Mutating a minibinder against a Neorickettsia BolA family protein

The target was a BolA family protein from Neorickettsia.

Target sequence: MSIDESARSEQIKNSICNFLNVIFCEVKNVSEDHIGHVNHSQDSHFEVIVVSPSFTGLSKISRHRMIFKILDEHFKLGLHALSMKLWTEDEYKNQ

Starting binder sequence: QERPPTMEEINAFLEDIEDHYPNAVRRARREIERLGGDLEAIRDYVEGLLDKAPAAFAELDQQ

Modelled complex:
């Protein structure tokens, strides 16, 4: 059994940070919160918070499209489910 | 300050994820058709999927 959960989280973070100008990026493996789910496996469920000026003027959907395109290779390699909080700095400050 | 998405953006998003979640996209397109061009309801539905648990598209795809 592989338990190298931080390696995939770090790979996801690096991919996002290499493509976008980020103020803040956090990637969390949350697969343990979904134990018992039919599609559960190690390294299957992640939460991502990205704060970036690149999201200014973009709809929530357009921001999600950007992240899906950046992470396309990760989905091919086993990333299954991804929750995203995608904010500008002003939006993040109002959380 | 999010602006509401256009129908063009919604369709482009579904195209982007279709390779990853083909059954979920087919189900989402059926729901969008059922909503009958009610753009506000369609926006609420799609953004609701984006706001739900990380597995929402993966779970929908398994049904």
């Amino acid at each position: 059994m592989s338990i190298d959960e931080s390696a995939r989280s770090e790979q996801i973070k690096n991919s996002i940070c290499n493509f976008l100008n980020v103020i803040f990026c956090e990637v969390k493996n949350v697969s343990e919160d979904h134990i018992g789910h039919v599609n559960h496996s190690q390294d299957s469920h992640f939460e991502v918070i990205v704060v970036s000026p690149s999201f200014t003027g973009l709809s929530k959907i357009s921001r999600h499209r950007m992240i899906f395109k950046i992470l396309d290779e990760h989905f091919k390699l086993g990333l299954h489910a991804l929750s995203m909080k995608l904010w500008t700095e002003d939006e993040y400050k109002n959380q | 300050q999010e602006r509401p998405p256009t129908m063009e953006e919604i369709n482009a998003f579904l195209e982007d994820i279709e390779d990853h979640y083909p059954n979920a996209v087919r189900r989402a397109r059926r729901e969008i058709e059922r909503l009958g061009g009610d753009l506000e309801a369609i926006r609420d539905y799609v953004e609701g999927l984006l706001d739900k648990a990380p597995a929402a598209f993966a779970e929908l795809d398994q049904q």

All structures were computed, and each mutation's effect was inferred from the modelled interface rather than measured.

The first mutant, A55S, outperformed the starting binder in silico. In a binder loop, A55 had only grazed target H45 and A81, whereas serine packed against A81. The slightly larger side chain may have closed a small gap. This mutant became the parent sequence.

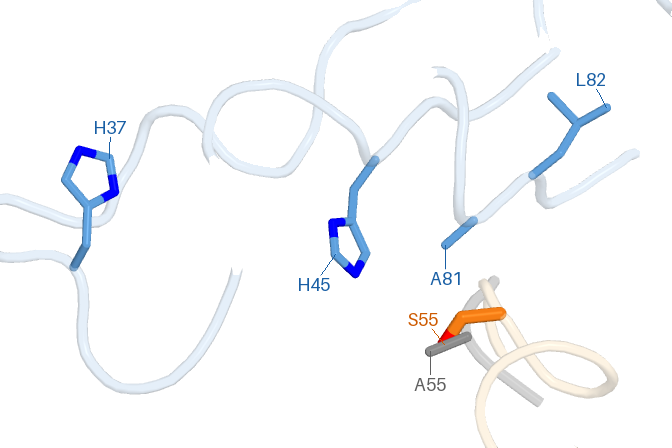
Binder A55S, with the old side chain in gray, the new one in orange and target H37, H45, A81 and L82 in blue. Only one of the repeated predictions is pictured each time, with dashes for its possible hydrogen bonds; the text goes by what most predictions agree on, which may be fewer bonds.

F13Q/E47K had far lower predicted affinity than the parent sequence and was dropped. Binder F13, in helix 1, had lain against target I61, H64, R65 and F68, and binder E47, in helix 3, against target K60 and I61. The mutant could not be placed reliably on the target. Losing a broad aromatic contact was a plausible cause, but so was putting a lysine beside K60.

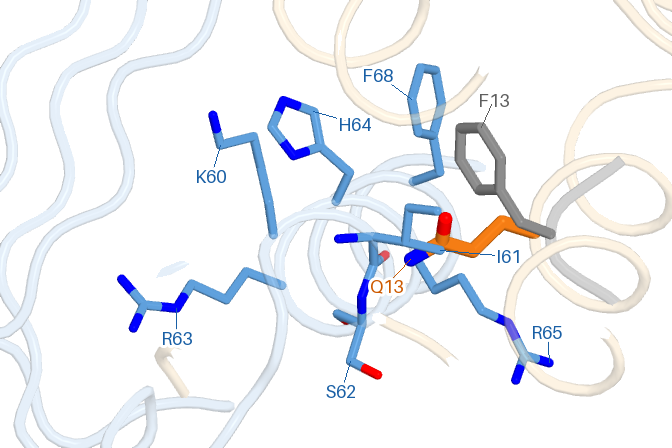
Binder F13Q, overlaid on the earlier design's pose, near target I61, H64, R65 and F68.

With D16A, predicted affinity was higher, and the mutation was kept. The helix 1 aspartate had formed salt bridges with target R65 and K69; alanine simply rested against K69. Binder A12 gained packing and a backbone hydrogen bond with R65, while binder D51 lost its packing on target K60. Removing the carboxylate may have freed R65 to settle against the helix, a reminder that a salt bridge need not be the best use of a position.

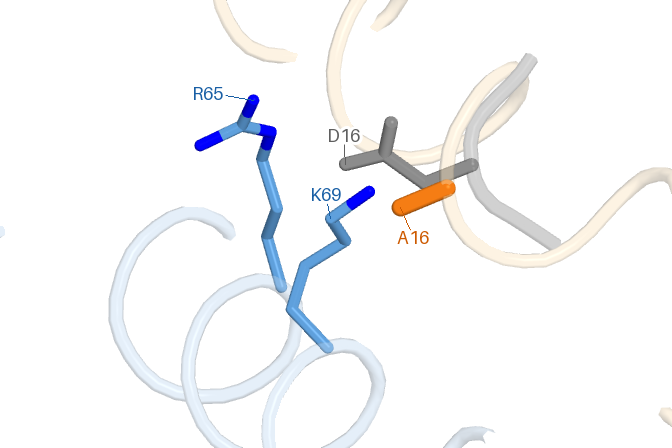
Binder D16A beside target R65 and K69.

A53S/S55R underperformed the parent sequence in silico and was set aside. Binder loop position 53 skimmed target S83 before and after. Arginine at 55 traded serine's light contacts with target H45 and A81 for a marginal one with D33, suggesting that the long side chain did not fit where serine had.

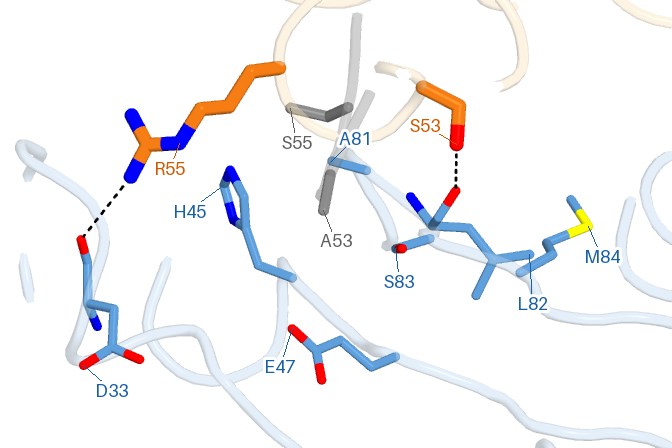
Binder A53S/S55R among target D33, H45, A81 and S83.

A53S alone left predicted affinity about the same and was not retained. Contact with target S83 stayed faint, although binder E47 picked up packing on target I61. This pointed to S55R as the likely liability in the preceding pair.

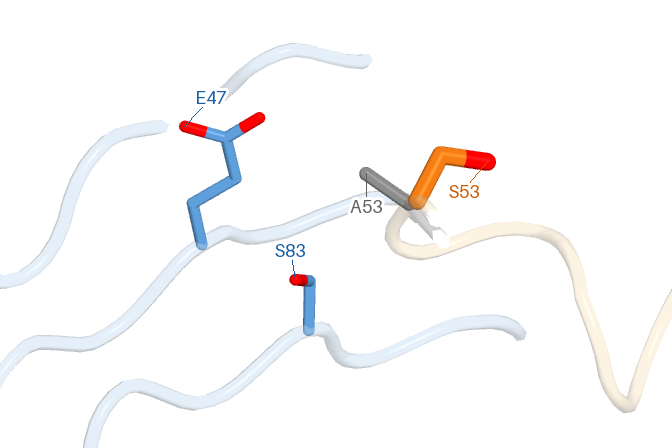
Binder A53S near target E47 and S83.

Predicted affinity was far lower for R3K/F13W, so the parent sequence stood. Lysine in the binder's N-terminal loop brushed target G57 and S59 just as arginine had. Tryptophan at 13 kept target I61 and R65 but lost H64 and F68. Binder A12 also lost its hydrogen bond to R65, and packing on target H80 passed from binder A58 to Y21. The larger ring probably fitted poorly, though it was not tested alone.

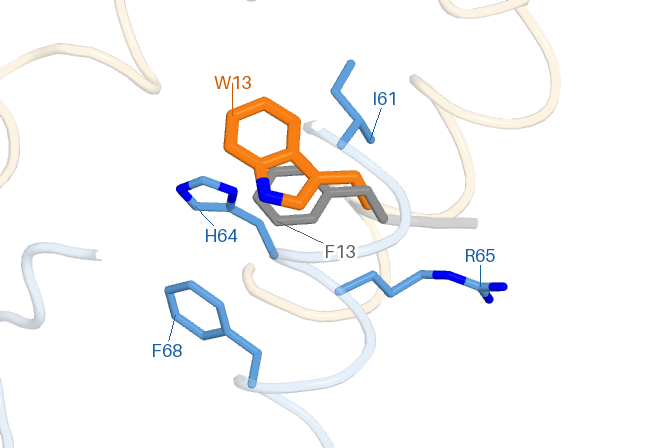
Binder F13W with target I61, H64, R65 and F68.

K52S performed on a par with the parent sequence in silico and was not adopted. The binder's loop lysine had just reached target S83, and serine made no lasting contact, so that touch seemed to matter little.

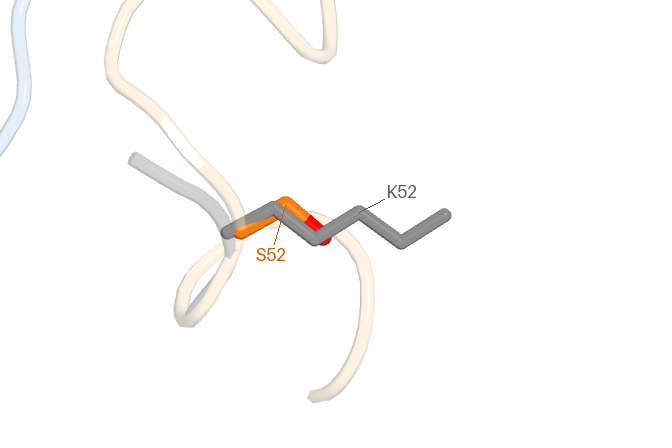
Binder K52S, with no target residue close enough to be drawn.

E2P/P4E gave higher predicted affinity and became the parent sequence. In the binder's N-terminal loop, E2 had packed only on target K60, while proline lay against S59, K60, R63 and E91. Position 4 went from no steady contact to a slight one with target S59, and binder R3 gained a hydrogen bond to the backbone of target G57. Proline's rigid ring may have helped seat the loop, but the two mutations were not separated.

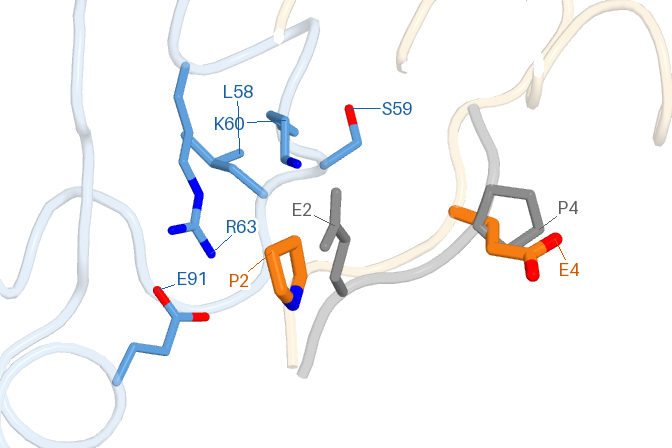
Binder E2P/P4E alongside target S59, K60, R63 and E91.

Q62A made little difference to predicted affinity, and the parent sequence was unchanged. In helix 4, glutamine had glanced off target N39 and H80, whereas alanine packed on V38, apparently an even exchange.

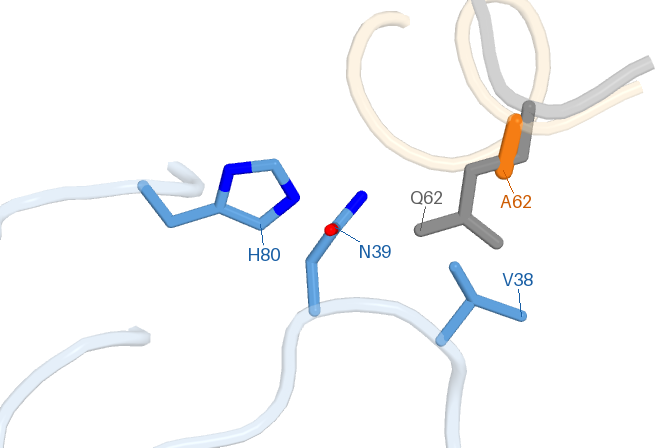
Binder Q62A near target V38, N39 and H80.

The triple mutant R3L/A16E/P54S underperformed in silico and was discarded. Leucine at 3 packed on target G57 but gave up the hydrogen bond to it. Glutamate at 16 replaced alanine's packing with salt bridges to target R65 and K69. In the loop, P54 had packed on target E47 and S83; serine packed on and hydrogen-bonded to L82 and S83. Meanwhile, helix 1 lost the hydrogen bonds from E9 to target S59 and from H20 to target D72, along with A12's packing on R65. The new polar contacts apparently did not repay these losses. The result agreed with the earlier preference for alanine over an acid at 16, without isolating it.

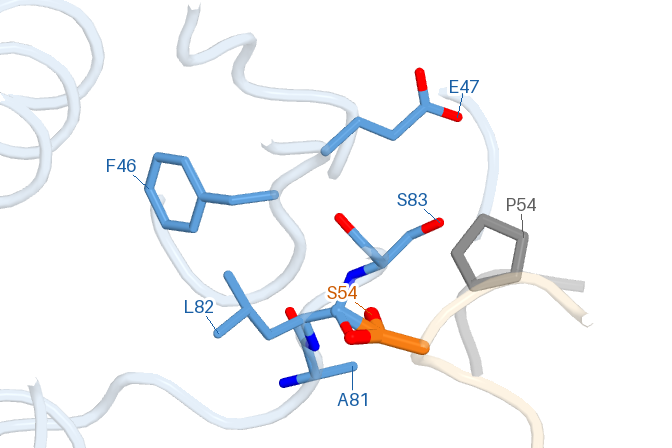
Binder P54S with target E47, A81, L82 and S83.

E47W lowered predicted affinity and was not kept. Binder E47 in helix 3 had only grazed target K60; tryptophan packed against it, and binder Q62 gained a hydrogen bond to target H80. These added contacts did not explain the decline, although losing a negative charge near K60 may have contributed.

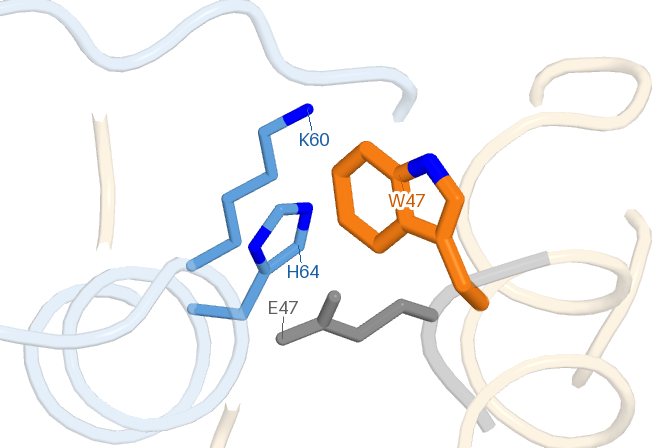
Binder E47W beside target K60 and H64.

For E33R, predicted affinity was essentially unchanged, and the parent sequence remained. Neither side chain at this helix 2 position held a contact with the target, which probably explained why the charge reversal was tolerated.

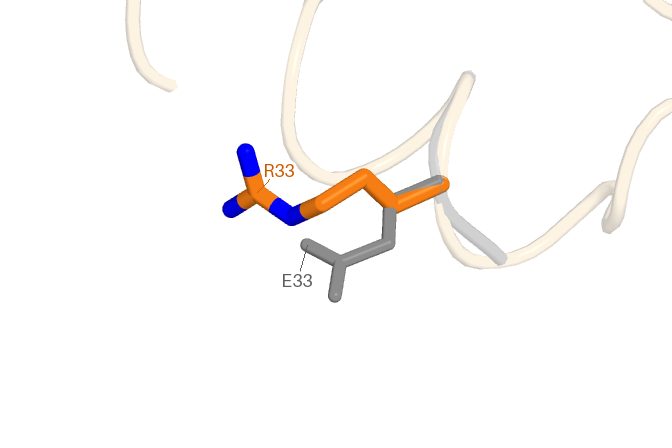
Binder E33R, with no target residue within drawing distance.

A28I/D38N/A53S outperformed the parent sequence in silico, and all three mutations were carried forward. Binder positions 28, in helix 2, and 38, in a loop, had no steady target contact before or after. S53 came lightly against target S83, and binder A16 lost its packing on target R65. The contacts did not account for the gain. Since A53S had been neutral in an earlier parent, an effect of I28 or N38 on the binder's own fold was possible but unproven.

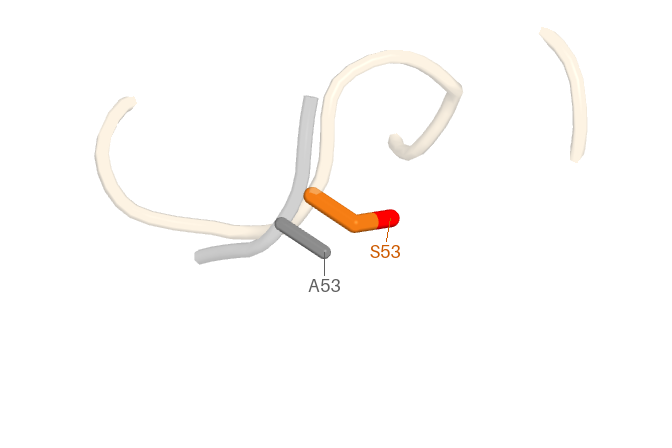
Binder A53S, with no target residue near enough to appear.

I17Y/V46D had far lower predicted affinity and was rejected. Position 17 in helix 1 still packed on target F68, and position 46 in helix 3 on target I61. Around them, however, binder I10 lost its packing on I61, F13 on F68 and H20 on target D72. Binder E9 gained a hydrogen bond to target S62, and A16 regained target R65. A carboxylate against nonpolar I61 was likely costly, and tyrosine may have crowded its neighbours.

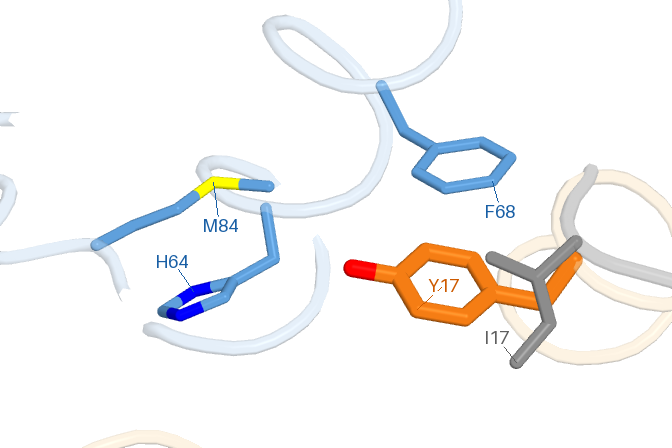
Binder I17Y near target H64, F68 and M84.

E4N/P5Q/V46Y underperformed by a wide margin in silico and was also dropped. Binder positions 4 and 5 came away from the target, ending P5's packing on S59 and I61, and binder P2 lost target K60 and R63. Tyrosine at 46 still met I61, while binder E9 and A16 gained packing on target I61 and K69, respectively. A loosened N-terminal loop, excess bulk at 46 or both could have been responsible.

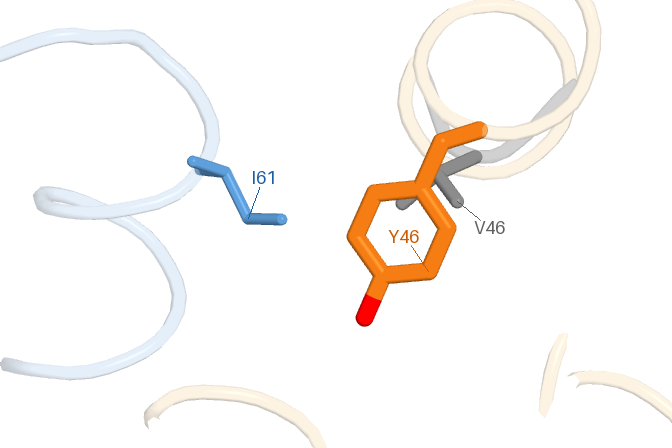
Binder V46Y beside target I61.

Q1N roughly matched the parent sequence in silico and was not taken up. Both amide side chains at the binder's N-terminus only brushed target E91, consistent with a minor role.

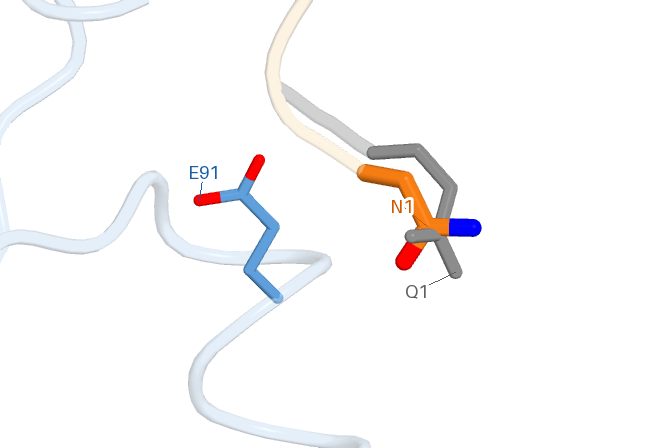
Binder Q1N near target E91.

The best design overall was E2P/P4E/D16A/A28I/D38N/A53S/A55S. Its interface was modelled with confidence, and its predicted affinity was far higher than that of the starting binder.

Final binder sequence: QPREPTMEEINAFLEAIEDHYPNAVRRIRREIERLGGNLEAIRDYVEGLLDKSPSAFAELDQQ

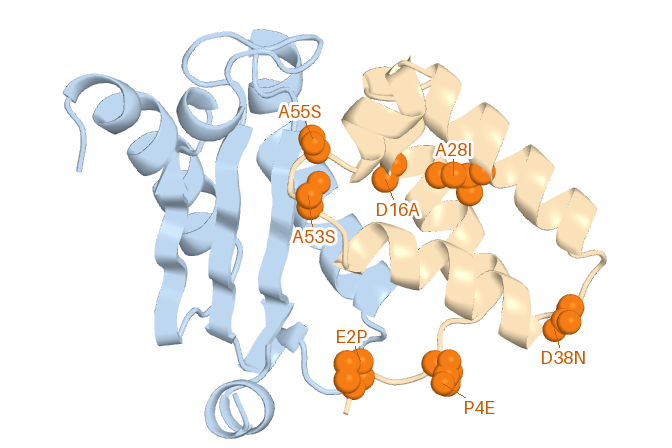
The whole final complex, with the target in pale blue, the binder in pale orange and side chains that differ from the start as orange spheres.

The predictions favored a closely fitted nonpolar face against the target helix bearing K60, I61, H64, R65 and F68. Binder F13 was central, with P5, I10, V46 and L50 around target I61, and I17 and Y21 on target F68. Polar contacts bordered this patch: binder R3 and Y21 hydrogen-bonded to the target backbone at G57 and H80, binder E9 and H20 hydrogen-bonded to target S59 and D72, and binder D51 paired with target K60. Binder P54 lay against the target strand at L82 and S83.

On the binder, the predictions also favored an N-terminal loop with proline at 2 and 5 and glutamate at 4, alanine over an acid at 16, and a small serine at 55. They disfavored tryptophan at 47 and probably arginine at 55. Glutamine or tryptophan at 13, tyrosine at 17, and aspartate or tyrosine at 46 also looked best avoided, though each was seen only alongside other mutations. For predicted affinity, preserving the fit around target I61 and F68 appeared to matter more than adding bulk or salt bridges.